Changing a nanobody against an iron-dependent repressor, one round at a time

The target is a DtxR family iron (metal) dependent repressor from Natronococcus, and the binder is a nanobody; residues are numbered sequentially along each chain.

Target sequence: MTTVAMEDYLKAIYHGQQETDGRVQTSAVAAHLGVSLPSVSAMFRRLEHRGLVEHQKYRGVTLTAEGQQIAVETVRHCLLLEAYLTKFLDHPDQAAHKEADQLEHHISEKFAEQIRDALDDQ

Starting binder sequence: QVQLQESGGGLVQPGGSLRLSCAASGSISSFDILGWYRQAPGKQRELVAAILSSGSTGYADSVKGRFTISRDNAKNTVYLQMNSLKPEDTAVYYCTADNWDQGIRYWGQGTQVTVSS

Co-folded model of the target and the binder:
């Protein structure tokens, strides 16, 4: 079971990989999340112990297939929630993104697919 | 990787119109949502308009009735027609394209729109 904090880190690593050669440094994640370098290093070790990242001593970390799946799923939930809140619930656009970021960790894949279906039925 | 490039920004008087274009390096028909965001100085980036793959559209309350998002899949281009422009619309406008399966939102570099007398 992954925590909210783990999923936020996996998202940050996934984002960083899109801007690099696939390796993400501790400093980049620390800057992105606004947390200390020791906190990032500790979380990288926990993620590696769970098989979600591979530590590259002089090259940062990369996501494993499982780590990437969790990151992609979390971002997918956010994008679907944002679209739904904007389209169906008349949320202010800034609030829709903020709420989607909070809820992304807490919905099931079945619920996410129901959202996708509702958006497609328009 | 997909690259997005905005164009059509500029200086316009209040009440004027502009049409923004966003050219994609790949097929836009493969994305789940295409959108426009804007960021005014000192403010957070906000969604302005979105068009789903189904053709359904959504707009921020502040632009409803004045802005129209559209797309031309053959040209791989997304448009934002902006009418009745107000000084409050002054911002950098960014095009986006979302791939839900890959969990990614692509962003353009932005184009400046300035509404001033």
């Amino acid at each position: 079971m992954t925590t909210v904090a783990m999923e936020d880190y996996l998202k940050a690593i996934y984002h960083g990989q899109q801007e690099t050669d696939g390796r993400v440094q501790t400093s980049a994640v620390a800057a992105h999340l606004g947390v200390s370098l020791p906190s990032v290093s500790a979380m990288f070790r926990r993620l590696e112990h769970r098989g979600l990242v591979e530590h590259q001593k002089y090259r940062g970390v990369t996501l494993t297939a499982e780590g990437q799946q969790i990151a992609v799923e979390t971002v997918r939930h956010c994008l679907l929630l944002e679209a739904y809140l904007t389209k169906f619930l008349d949320h202010p656009d800034q609030a829709a993104h903020k709420e989607a970021d909070q809820l992304e960790h807490h919905i099931s894949e079945k619920f996410a697919e129901q959202i996708r279906d509702a958006l497609d039925d328009q | 990787q997909v690259q997005l490039q905005e164009s059509g920004g500029g200086l316009v008087q209040p009440g004027g119109s502009l049409r923004l274009s966003c050219a994609a390096s790949g097929s836009i028909s493969s994305f789940d949502i295409l959108g426009w965001y804007r960021q005014a100085p000192g403010k957070q980036r906000e969604l302005v308009a979105a068009i789903l793959s189904s053709g359904s559209t959504g707009y921020a309350d502040s632009v409803k009735g004045r802005f129209t998002i559209s797309r031309d899949n053959a040209k791989n281009t997304v448009y934002l027609q902006m009418n009745s422009l107000k000084p409050e619309d002054t911002a950098v406008y960014y095009c986006t394209a979302d791939n839900w399966d890959q969990g990614i939102r692509y962003w353009g570099q932005g184009t400046q729109v300035t509404v001033s007398s």

No lab measurement stands behind what follows: the structures are computed, and each effect is called from how a structure prediction model scores the interface.

What happens if the large aromatic side chain at binder position 100, in CDR3, is exchanged for a smaller aromatic one, W100F?

Result: it ranks worse, and the starting design remains the best so far. The binder's W100 packs against the target's L79, L80, R116 and L119. With F100, the model no longer places this residue with confidence. Phenylalanine is still aromatic but smaller, so it may fill this surface less completely here.

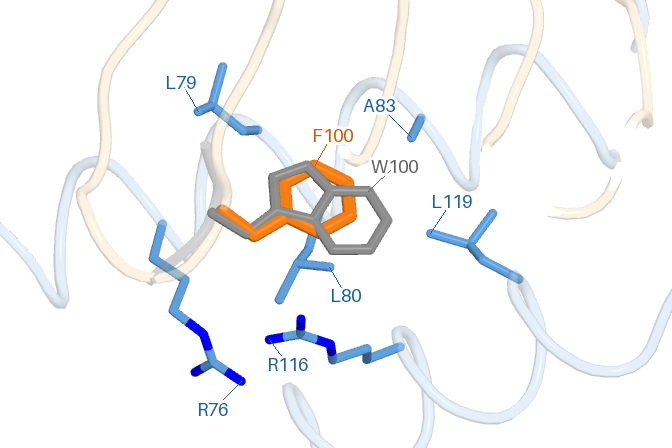
W100F in close-up, with the old side chain gray, the new one orange and target residues such as L79, L80, R116 and L119 blue. These views use one predicted model apiece and draw its polar contacts as dashes; a bond that most other predictions lack is treated as absent in the text.

Further along CDR3 sits a neutral, polar glutamine. Does a long, positively charged side chain do better there, as in Q102R?

Result: the swap ranks worse and is dropped. Before it, the backbone of binder residue Q102 hydrogen-bonds to the target's Y14; afterwards R102 has no dependable placement. Because that bond comes from the backbone, losing the glutamine side chain doesn't directly explain the result.

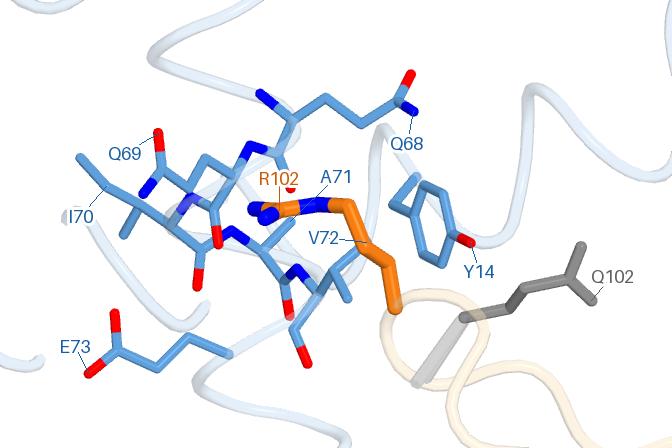
Q102R laid onto the earlier design's pose, near target residues Y14 and V72.

Is positive charge all that matters at CDR3 position 105? R105K keeps the charge and changes the group that carries it.

Result: lysine ranks worse, so arginine stays. The binder's R105 forms a salt bridge with the target's E82, and the model doesn't hold K105 in a reliable position. Charge alone is probably not enough; arginine's larger, flatter charged group may suit E82 better.

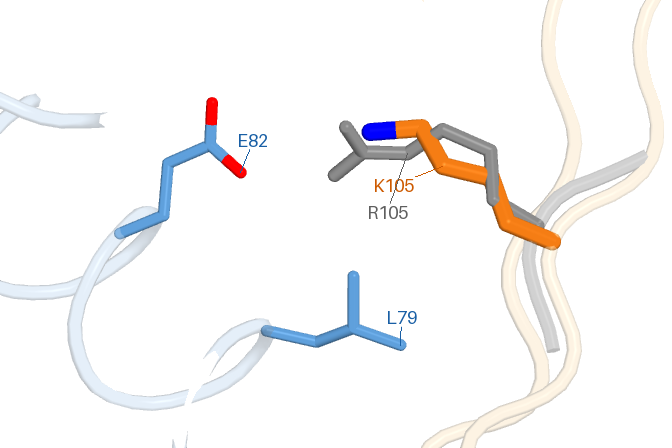
R105K laid onto the earlier design's pose, beside target residues L79 and E82.

Now the same kind of question in CDR1. D32E keeps the negative charge but lengthens the side chain. Does the extra length help?

Result: this one ranks worse too, and D32 is retained. In the best design so far, D32 makes a salt bridge with the target's R116. E32 carries the same charge yet finds no settled pose, which suggests that length matters here as well as charge.

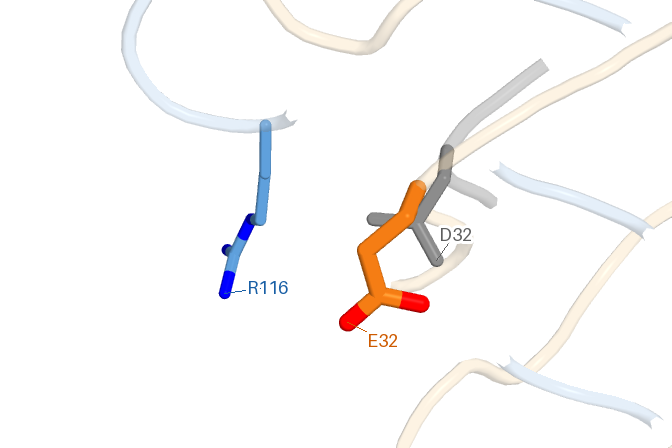
D32E in close-up, with target residue R116.

Back at position 102, how does a bulky aromatic side chain fare in place of glutamine, as in Q102F?

Result: Q102F ranks worse, and the glutamine remains. The contact at stake is again the hydrogen bond from the binder's backbone to the target's Y14, and F102 isn't confidently positioned. Arginine and phenylalanine are very different, so no single property of the new side chain accounts for both results.

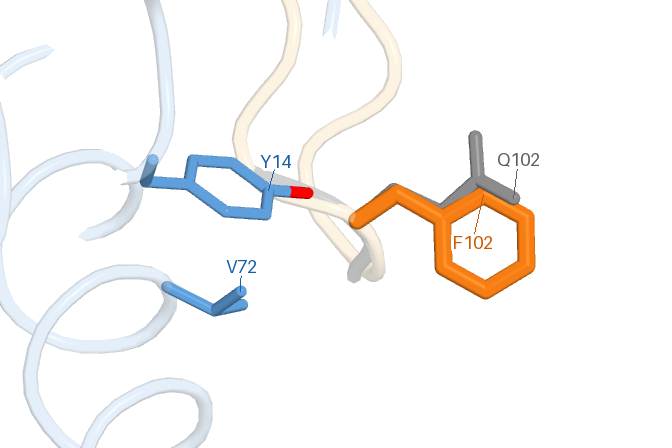
Q102F in close-up, near target residues Y14 and V72.

Next door is a glycine, which has no side chain at all. What does adding a single methyl group do, in G103A?

Result: the design ranks worse, and G103 is kept. This CDR3 glycine only grazes the target's Y14, V72, V75, R76 and L79, and A103 loses even a confident placement. A likely reading is that there is little spare room beside these residues.

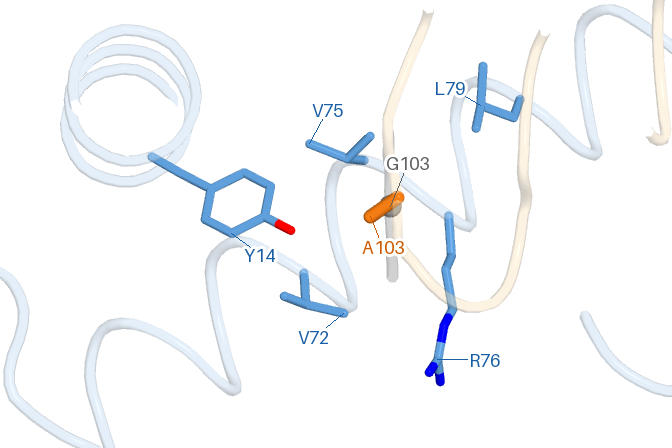
G103A in close-up, with target residues Y14, V72, V75, R76 and L79.

Near the start of the binder's CDR3, an aspartate could give way to a greasy side chain. Is D98L an improvement?

Result: it ranks worse and isn't carried forward. D98 packs against the target's L79, a hydrophobic residue that leucine might be expected to suit. Even so, L98 has no trustworthy pose, and the contacts don't say why.

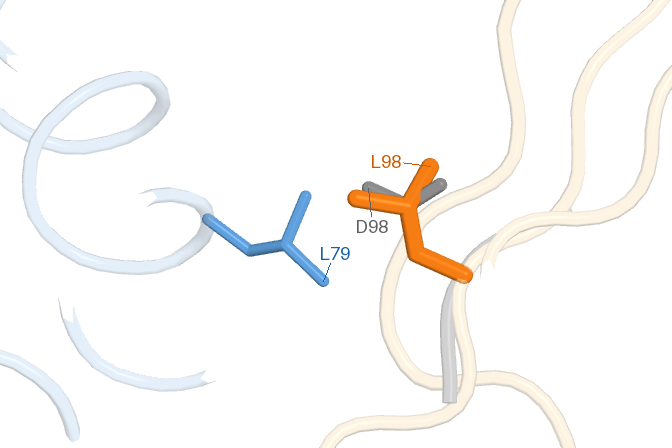
D98L laid onto the earlier design's pose, near target residue L79.

One residue on, N99F trades a small polar side chain for a large aromatic one. Does the added surface pay off?

Result: the swap ranks worse, leaving N99 in place. The asparagine makes only a marginal contact with the target's L79, and F99 gains nothing the model is sure of. With so little contact to begin with, the interface offers no clear explanation.

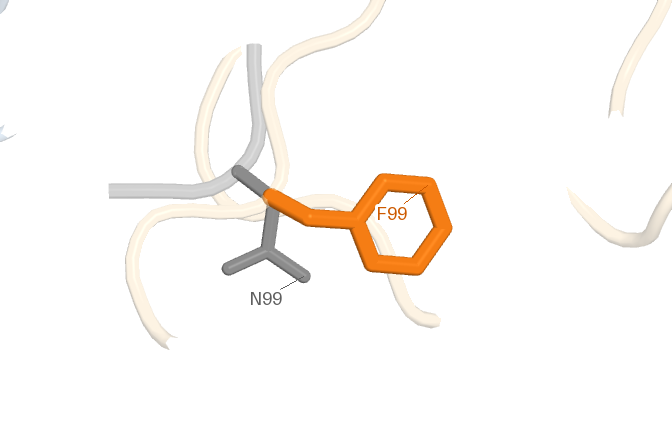
N99F in close-up, where no target residue is close enough to be drawn.

Attention moves to CDR2, where G58K puts a long, positively charged side chain in place of glycine. What does it do?

Result: G58K ranks better and becomes the best design so far. G58 has no steady contact with the target, whereas K58 forms a salt bridge with the target's D90. The binder's L47 loses its packing on T86, and the binder's D61 is no longer listed as a like charge close to D90. Opposite charges meeting at D90 probably favor the lysine.

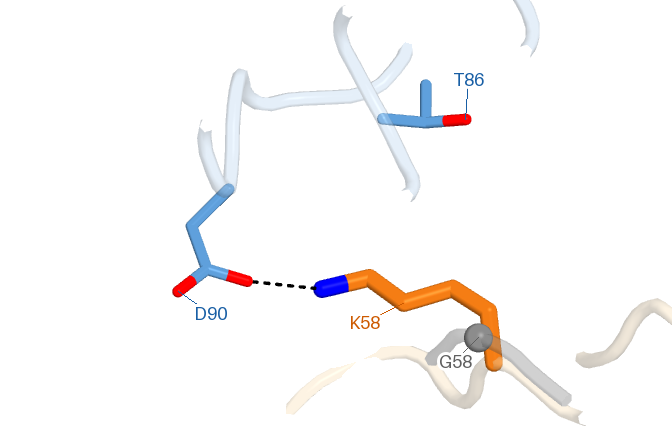
G58K in close-up, with target residues T86 and D90.

With K58 in place, can another CDR2 residue be trimmed? L52V keeps a hydrophobic side chain but makes it smaller.

Result: it ranks far worse, so L52 stays. The leucine packs against the target's L119, while V52 has no confident position. The shorter side chain may simply reach too little of that hydrophobic partner.

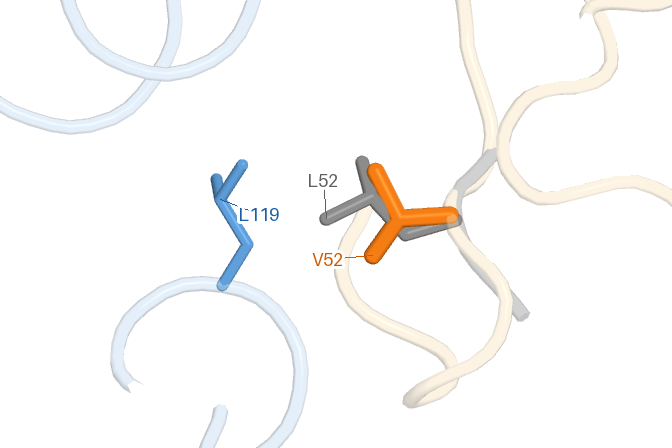
L52V laid onto the earlier design's pose, near target residue L119.

Position 103 comes up again, this time with a longer, polar side chain. How does G103Q compare with the glycine?

Result: G103Q ranks far worse and is discarded. The glycine lightly touches the target's Y14, V72, V75, R76 and L79; Q103 isn't reliably placed among them. As with alanine, added bulk is the probable problem.

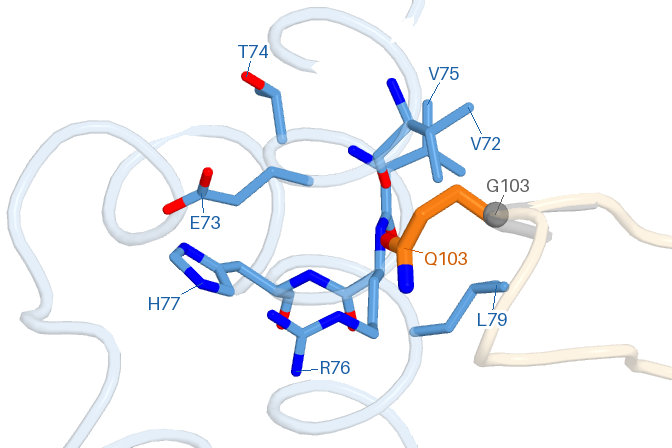
G103Q laid onto the earlier design's pose, around target residues V72, V75, R76 and L79.

What if a charged CDR3 residue becomes hydrophobic, through D101L?

Result: the design ranks far worse, and D101 is kept. That aspartate makes a salt bridge with the target's R116. Leucine has no charge to offer in return, a plausible reason for the fall, and L101 is left without a clear pose.

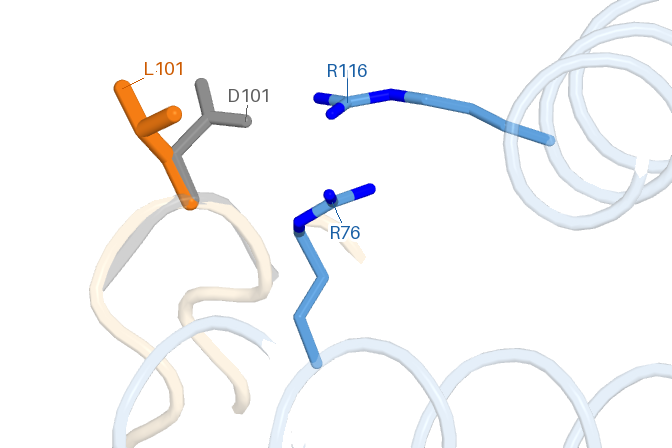
D101L laid onto the earlier design's pose, with target residues R76 and R116.

W100F returns, now in the design that carries K58. Does the smaller aromatic ring give the same answer in this setting?

Result: this time it ranks better, and F100 joins K58 in the best design so far. W100 packs on the target's R76, L79, L80, R116 and L119; F100 keeps all of these but R76. The smaller ring evidently still covers the hydrophobic patch, though the contacts don't show why the verdict differs from the earlier attempt.

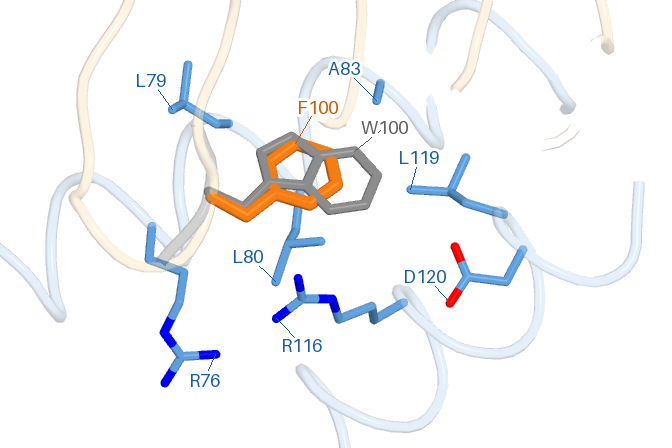
W100F in the K58 design, with target residues R76, L79, L80, R116 and L119.

Position 105 has been tried with a different positive residue. What does a negative one do, in R105D?

Result: R105D ranks far worse, and the arginine remains. R105 packs on the target's L79 and forms a salt bridge with E82. D105 would bring a negative charge toward a negative partner, so repulsion is a reasonable inference; the model gives it no firm placement.

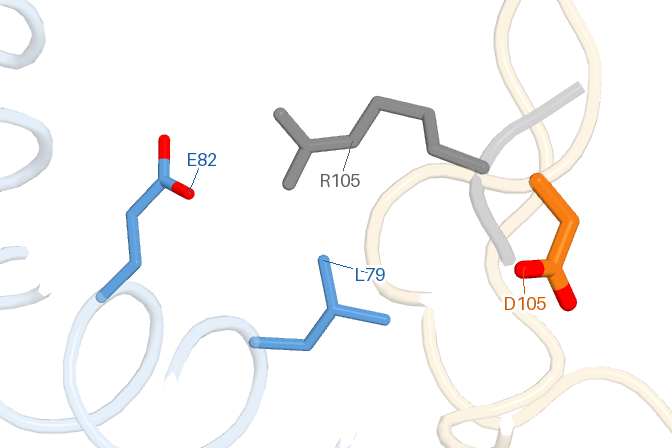
R105D laid onto the earlier design's pose, beside target residues L79 and E82.

Two swaps now arrive together, S56D in CDR2 + F100D in CDR3. Can the interface take an extra negative charge at both places?

Result: the pair ranks far worse, and neither swap is kept. S56 hydrogen-bonds to the target's K87 and packs on Q122, while F100 packs on L79, L80, R116 and L119. Neither new aspartate is confidently posed. A charge among those leucines looks unfavorable, but the round can't separate the two effects.

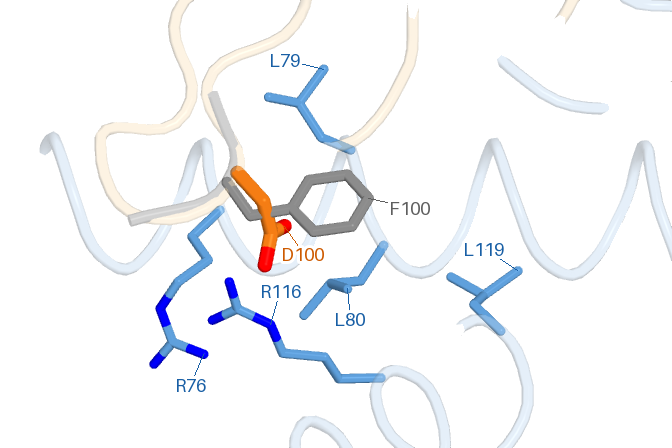
F100D, from the round that pairs it with S56D, laid onto the earlier design's pose near target residues L79, L80, R116 and L119.

Another pair changes CDR2: L52Y + S54G. One swap brings in a larger aromatic side chain, and the other removes a small polar one. Where does that leave the design?

Result: together they rank far better, and both are carried forward. L52 packs on the target's L119, while Y52 packs on K87 instead. S54 gives up a side-chain hydrogen bond to the backbone of Q122, and G54 only brushes D120 and Q122. The binder's S53 gains a hydrogen bond to D120, while backbone hydrogen bonds from L47 to D93 and from T57 to K87 disappear. The new tyrosine contact may help, but the gain belongs to the pair.

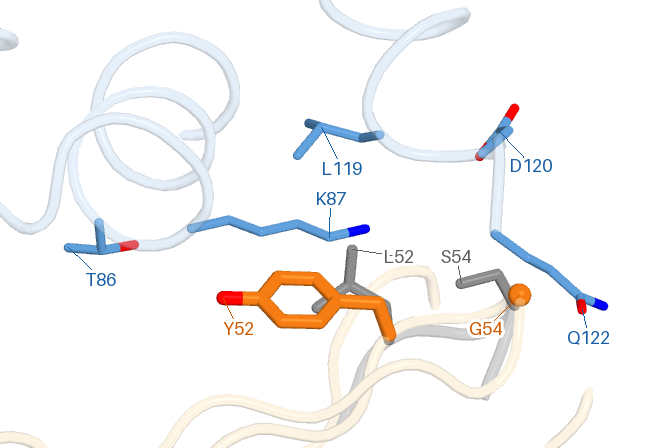
L52Y + S54G in close-up, with target residues K87, L119, D120 and Q122.

Is an aromatic ring needed at position 100, or will another hydrophobic side chain serve? F100L puts this to the test.

Result: leucine ranks worse, so F100 stays. L100 still packs on the target's L79, L80 and L119 but loses R116. Elsewhere the binder's S56 gains hydrogen bonds to D121 and K58 gains one to the backbone of K87, while R45 loses its backbone bond to Q94 and L47 its packing on D93. The lost aromatic ring is a likely factor, and the new bonds don't make up for it.

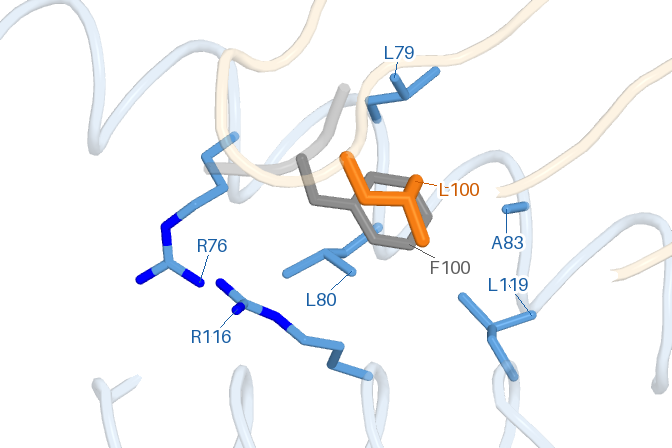
F100L in close-up, with target residues L79, L80, R116 and L119.

The overall best design therefore carries G58K, W100F and L52Y + S54G, and it ranks far better than the starting design.

Final binder sequence: QVQLQESGGGLVQPGGSLRLSCAASGSISSFDILGWYRQAPGKQRELVAAIYSGGSTKYADSVKGRFTISRDNAKNTVYLQMNSLKPEDTAVYYCTADNFDQGIRYWGQGTQVTVSS

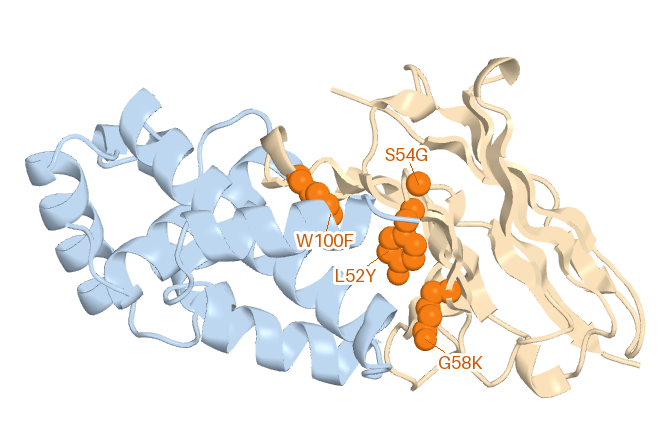
The whole final complex, with the target pale blue, the binder pale orange and the side chains that differ from the start shown as orange spheres.

What the predictions favor for this target is a hydrophobic center ringed by matched charges. At binder position 100, an aromatic side chain suits the patch of L79, L80 and L119 beside R116. Phenylalanine ranks above tryptophan once K58 is present, though not before; leucine ranks lower, and aspartate fails in a paired round.

Around that center, charge and shape both count. Aspartates at 32 and 101 face the target's R116, arginine at 105 faces E82, and lysine at 58 faces D90. Avoid reversing the charge at 105 or removing it at 101, and don't assume that a residue of like charge will substitute: glutamate at 32 and lysine at 105 both rank worse.

Position 103 favors glycine, with larger side chains best avoided. Glutamine at 102, aspartate at 98 and asparagine at 99 are also worth keeping, although the contacts leave the reasons unclear. In CDR2, valine at 52 is a poor choice, while tyrosine there with glycine at 54 is favored as a pair, so neither can claim the gain alone. Serine at 56 hydrogen-bonds to K87 in the final model, but its own importance remains untested, since it was changed only alongside position 100.